# Fitting a nanobody to AMP-activated protein kinase subunit beta-2

A surface that mixes greasy and charged groups sets a binder two tasks: covering the nonpolar side chains and giving the charges suitable partners. The site considered here, on 5'-AMP-activated protein kinase subunit beta-2 from Pentapetalae, places tryptophans, leucine and isoleucine alongside lysines and an aspartate. The binder is a nanobody (VHH). All structures and binding outcomes below come from computed models of the complex, not from measurement.

Target sequence: MHRRWWKRSRGGLTMLRVTLQLLRTACIVWPNSASEVLLAGSFDGWVTQRKMEKSNTGIFSVSLKLYPGKYEIKFIVDGKWMIDPLRPIVRNNGHENNLLTIT

Starting nanobody: QVQLVESGGGLVQVGGSLRLSCVVSGSTFKYYQMGWYRQAPGKRREMVADIYGRSNTDYAGSVKGRFTISRDNAKKTSYLQMNNVKPEDTGVYYCRLESPKTYWGQGTQVTVSS

Residues are numbered sequentially along each chain, without an antibody numbering scheme. Each candidate carries one swap in the nanobody and is compared with the incumbent, the best design so far.

## N56R

Predicted affinity is essentially unchanged by N56R. Asn56 in CDR2 only grazes the target's Asp78, and arginine does the same. The opposite charges form no salt bridge, so the starting design remains the incumbent.

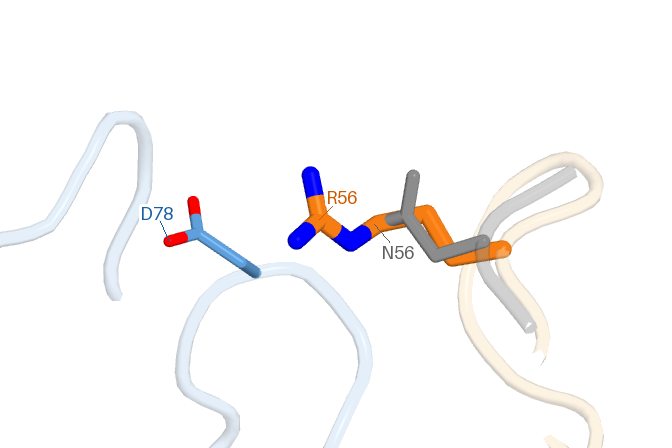
N56R near the target's Asp78, with the old side chain gray, the new one orange and target residues blue. The close-ups each come from a single predicted structure, whose polar contacts are dashed; the text counts only contacts that most of the models share.

## S99E

With S99E, computed binding goes down sharply. Ser99 in CDR3 hydrogen-bonds through its backbone to the target's Lys74. Glutamate might seem a natural partner for lysine, but this candidate yields no reliable bound structure, so the cause is unclear.

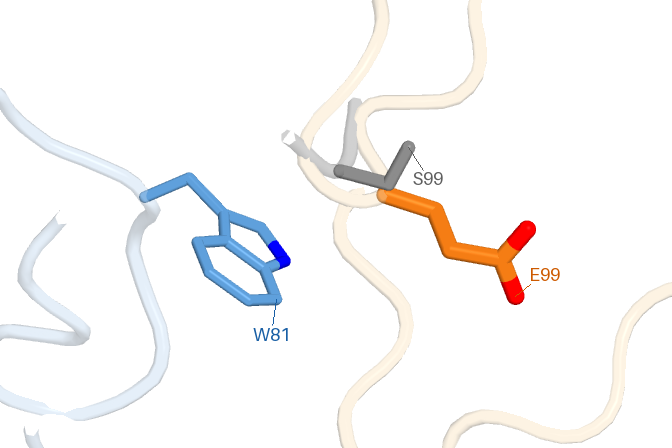
S99E beside the target's Trp81.

## E98K

E98K comes out behind in the prediction. Glu98 in CDR3 forms a salt bridge with the target's Lys74, lies against Trp81 and hydrogen-bonds to it through the backbone. The lysine variant cannot be placed with confidence, plausibly because an attractive charge pair becomes a repulsive one.

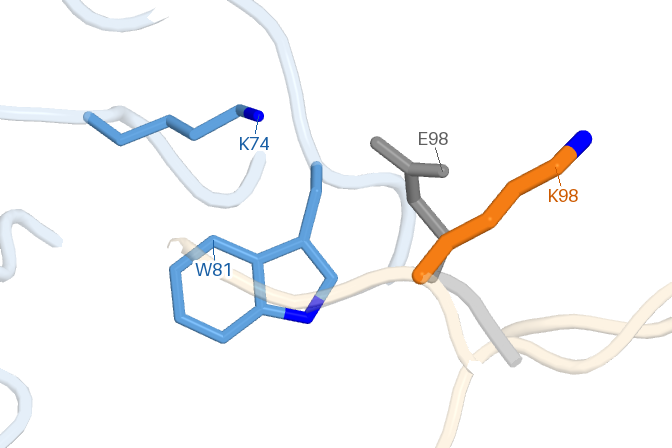
E98K with the target's Lys74 and Trp81.

## Y31I

Y31I raises predicted affinity by a wide margin. Tyr31 in CDR1 rests against the target's Leu38, whereas Ile31 makes no consistent contact. The new contacts belong to its neighbor, Tyr32, which now meets the target's Leu38, Ile76 and Gly79.

Removing one ring apparently lets the next settle onto this largely nonpolar patch. A swap can thus act through a residue it leaves unchanged. This candidate becomes the incumbent.

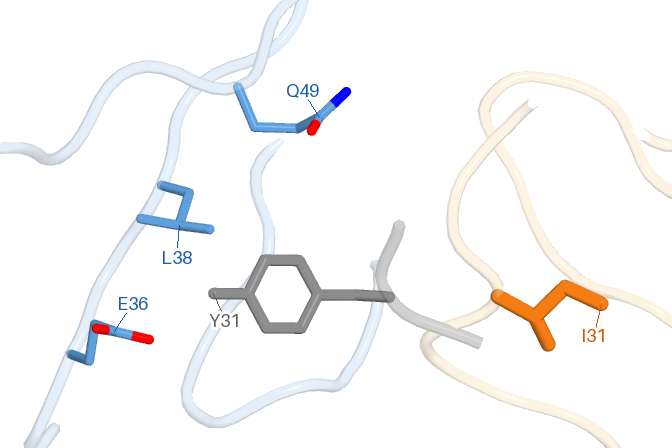
Y31I with the target's Glu36, Leu38 and Gln49.

## Y52W

Predicted affinity falls with Y52W. Tryptophan covers the target's Gly79 and Lys80, as Tyr52 in CDR2 does, but the salt bridge from the nanobody's Asp58 to Lys80 disappears. The larger ring may disturb the alignment of that pair.

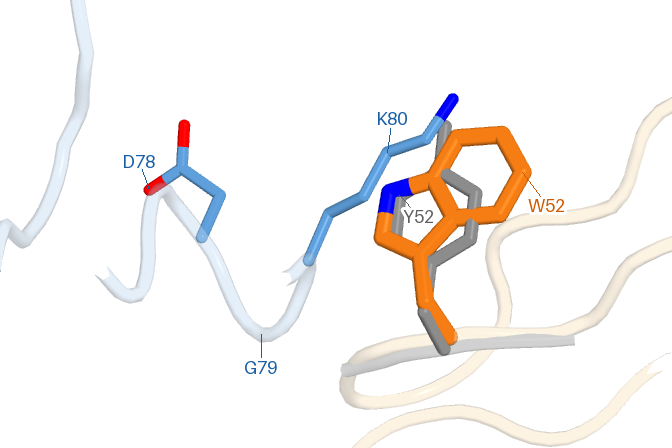
Y52W with the target's Asp78, Gly79 and Lys80.

## S99T

S99T comes out far behind in the prediction. Threonine keeps the backbone hydrogen bond to the target's Lys74, and the nanobody's Gly53 even gains a backbone hydrogen bond with the target's Gly79. These contacts do not explain the loss.

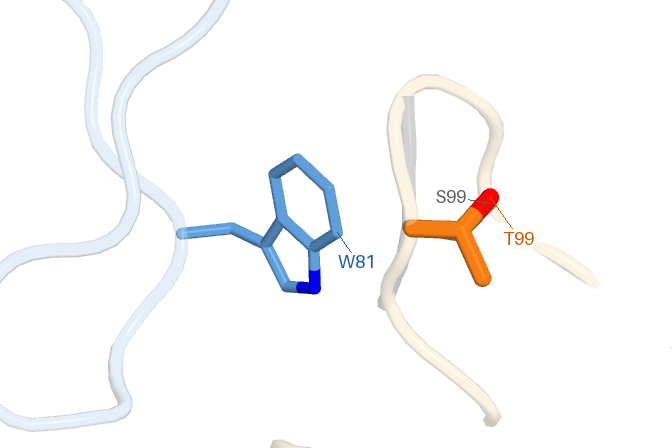
S99T beside the target's Trp81.

## P100G

Computed binding goes down with P100G. In the incumbent, Pro100 of CDR3 sits against the target's Trp46 and Trp81 and makes a backbone hydrogen bond to Asn97. Glycine keeps only the hydrogen bond.

Elsewhere, the nanobody's Tyr32 loses the target's Leu38, and Thr102 replaces Lys101 against the target's His95. Less nonpolar surface and a looser loop probably both contribute.

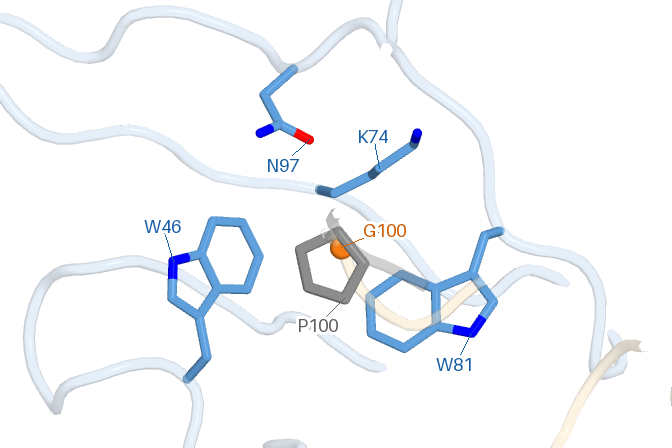
P100G with the target's Trp46, Lys74, Trp81 and Asn97.

## Y52L

Y52L brings a steep fall in predicted affinity. Tyr52 lays a flat ring over the target's Gly79 and Lys80, which branched leucine may imitate poorly. No dependable complex emerges to check that inference.

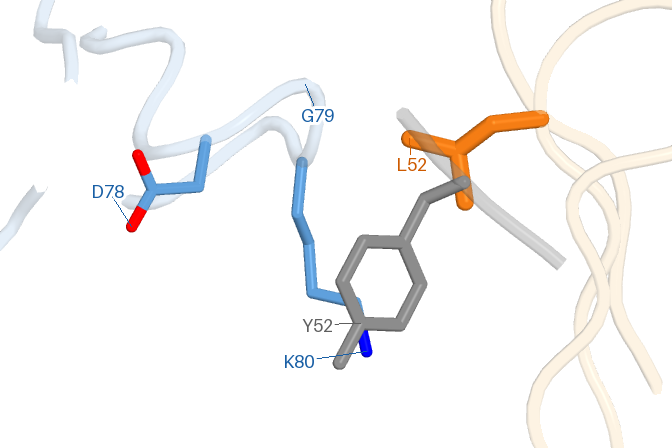
Y52L with the target's Asp78, Gly79 and Lys80.

## Y32E

Under Y32E, computed binding drops heavily. The incumbent's Tyr32 spans the target's Leu38, Gln49, Ile76, Gly79 and Trp81. Glutamate loses Leu38 and merely brushes the rest. A carboxylate is costly to strip of water and offers little to a greasy surface, which likely accounts for the result.

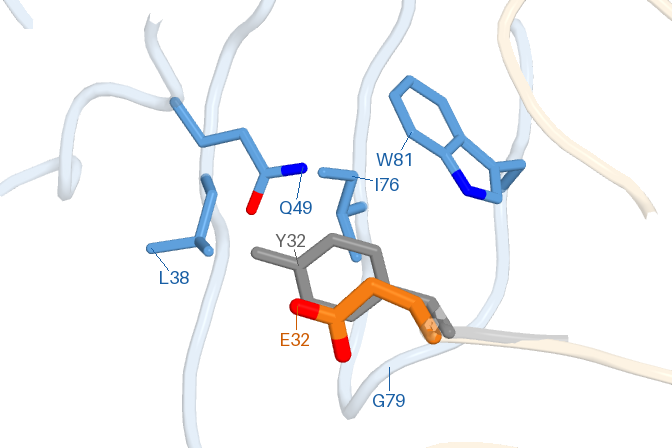
Y32E with the target's Leu38, Gln49, Ile76, Gly79 and Trp81.

## E98K

Made in the Ile31 incumbent, E98K lands far behind in the prediction. It removes the acid paired with the target's Lys74, and again the model finds no convincing way to dock the nanobody. Both backgrounds point to a preference for negative charge here.

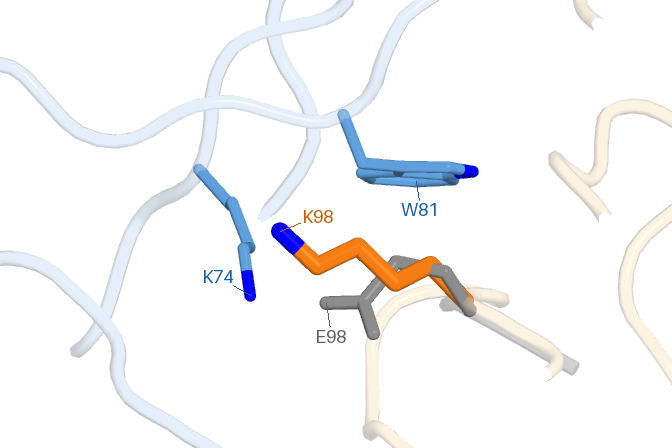
E98K with the target's Lys74 and Trp81.

## P100F

Predicted affinity rises with P100F. Phenylalanine retains proline's contact with the target's Trp46 and the backbone hydrogen bond to Asn97. It gives up Trp81, which the nanobody's Ser99 now touches.

An aromatic ring may suit the indole of Trp46 better, and releasing proline's backbone constraint may help the loop adjust. The new incumbent carries Y31I + P100F.

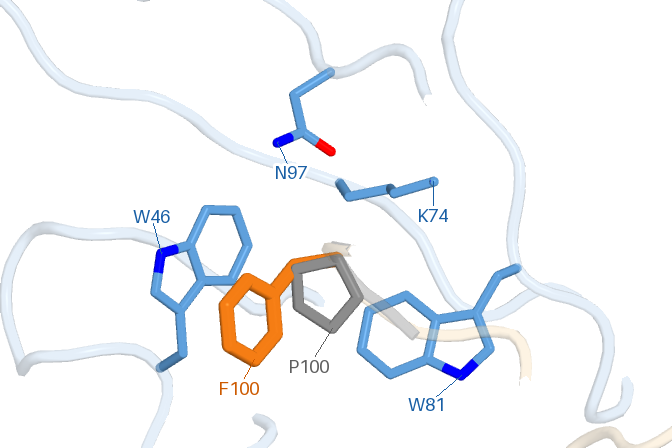
P100F with the target's Trp46, Lys74, Trp81 and Asn97.

## S99T

Next to Phe100, S99T leaves computed binding about level. Threonine reproduces serine's backbone hydrogen bond to the target's Lys74 and its contact with Trp81. The same swap was costly beside Pro100, so tolerance of the extra methyl group seems to depend on the surrounding loop. The incumbent keeps Ser99.

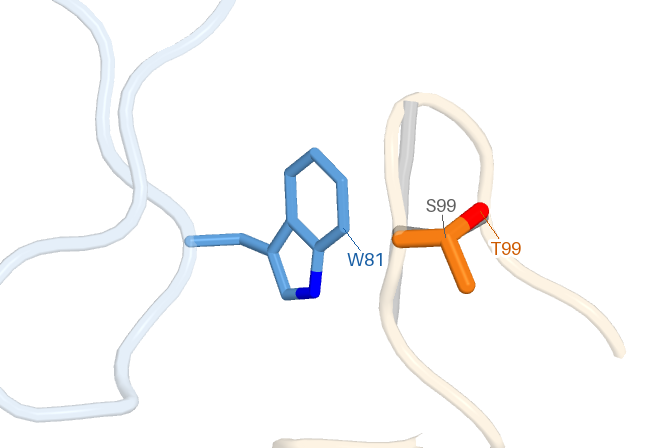
S99T beside the target's Trp81.

## G53N

G53N trails the incumbent in the prediction. Glycine and asparagine at this CDR2 position both just skim the target's Asp78 and Gly79, but the nanobody's Asp58 loses its salt bridge to Lys80. Glycine may allow a loop shape that keeps those charges together.

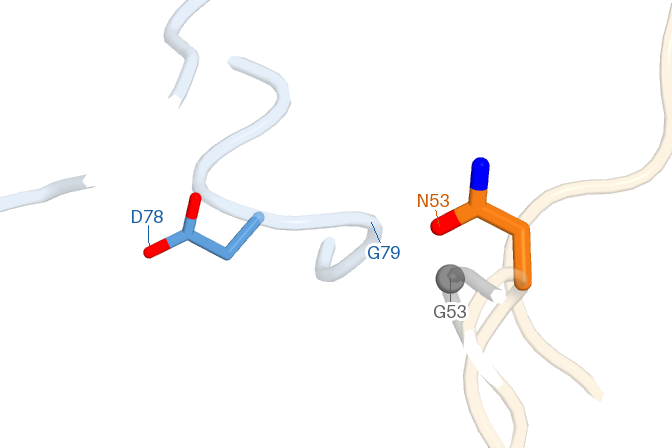
G53N with the target's Asp78 and Gly79.

## F100I

F100I sends predicted affinity down sharply. Isoleucine touches both of the target's tryptophans, Trp46 and Trp81, but its backbone hydrogen bond goes to Lys74 instead of Asn97, and the nanobody's Ser99 loses Trp81.

Nonpolar character alone is evidently insufficient. Branching close to the backbone may force the loop into a less favorable fit.

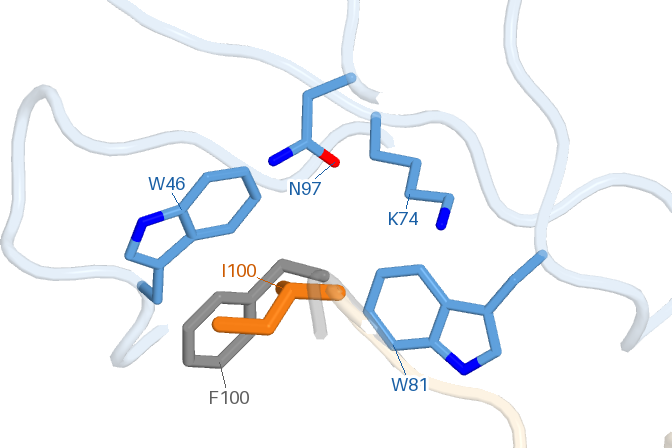
F100I with the target's Trp46, Lys74, Trp81 and Asn97.

## S99I

Computed binding goes down a long way with S99I. Isoleucine stays against the target's Trp81 but lacks serine's backbone hydrogen bond to Lys74. A new contact between the nanobody's Phe29 and the target's Trp46 does not compensate. The bulkier side chain may push the backbone out of position.

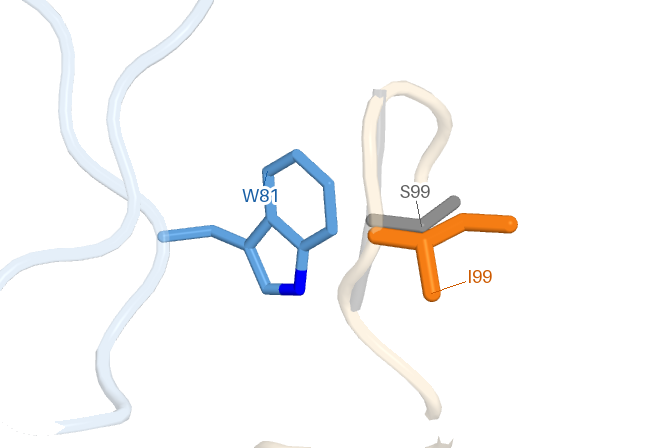
S99I beside the target's Trp81.

## Y52L

In the Y31I + P100F incumbent, Y52L lowers predicted affinity. This time a bound structure is available, with leucine still touching the target's Gly79 and Lys80. However, the nanobody's Asp58 parts from Lys80, and its Tyr32 from Leu38. Since tryptophan also loses the salt bridge, tyrosine's particular shape appears to support the neighboring contacts.

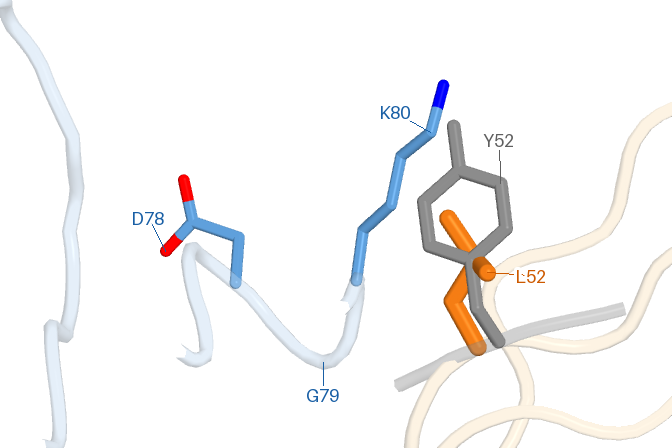
Y52L with the target's Asp78, Gly79 and Lys80.

## S99E

S99E on the same background comes out behind in the prediction. Glutamate preserves the backbone hydrogen bond to the target's Lys74 and the contact with Trp81, while the nanobody's Phe29 reaches Trp46. The contacts give no clear reason for the decline, although the added charge finds no salt bridge and may be costly to bury.

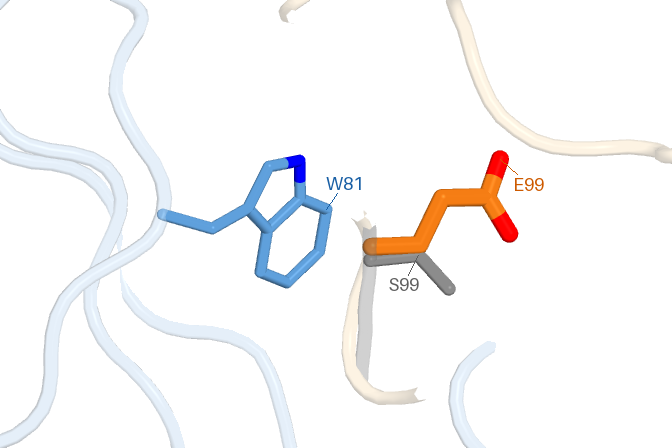
S99E beside the target's Trp81.

## What the target wants from a binder

The best design overall is Y31I + P100F. It comes out far ahead of the start in predicted binding, and its interface is modelled with confidence.

Final nanobody: QVQLVESGGGLVQVGGSLRLSCVVSGSTFKIYQMGWYRQAPGKRREMVADIYGRSNTDYAGSVKGRFTISRDNAKKTSYLQMNNVKPEDTGVYYCRLESFKTYWGQGTQVTVSS

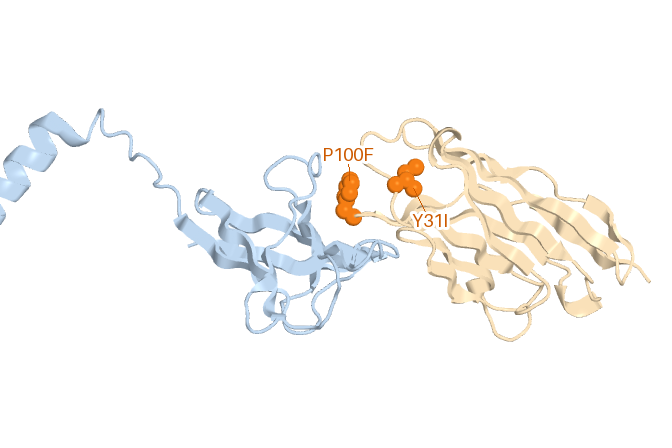
The final complex, with the target pale blue, the nanobody pale orange and the side chains changed by Y31I + P100F as orange spheres.

The predictions favor aromatic cover for the target's nonpolar surface. The nanobody's Tyr32 lies across Leu38, Ile76, Gly79 and Trp81, apparently helped by isoleucine in place of tyrosine at position 31. Phe100 meets the target's Trp46 and does better in the models than proline, glycine or isoleucine.

They also favor an acid for each of the site's lysines: the nanobody's Glu98 for Lys74 and Asp58 for Lys80. Asp58 is never swapped, so its role is inferred, but its bridge is lost in several candidates that fall behind. Keeping Tyr52 and Gly53 preserves it.

At nanobody position 99 the models prefer a small side chain, with serine dependable and threonine tolerated only in the Phe100 background. Gln33, Lys101 and Thr102 complete the interface, meeting the target's Lys80 and Trp81, His95, and Gly94 respectively, though their alternatives are untested.

The predictions argue against lysine at 98, glutamate at 32 or 99, isoleucine at 99 or 100, glycine at 100, asparagine at 53, and either leucine or tryptophan at 52.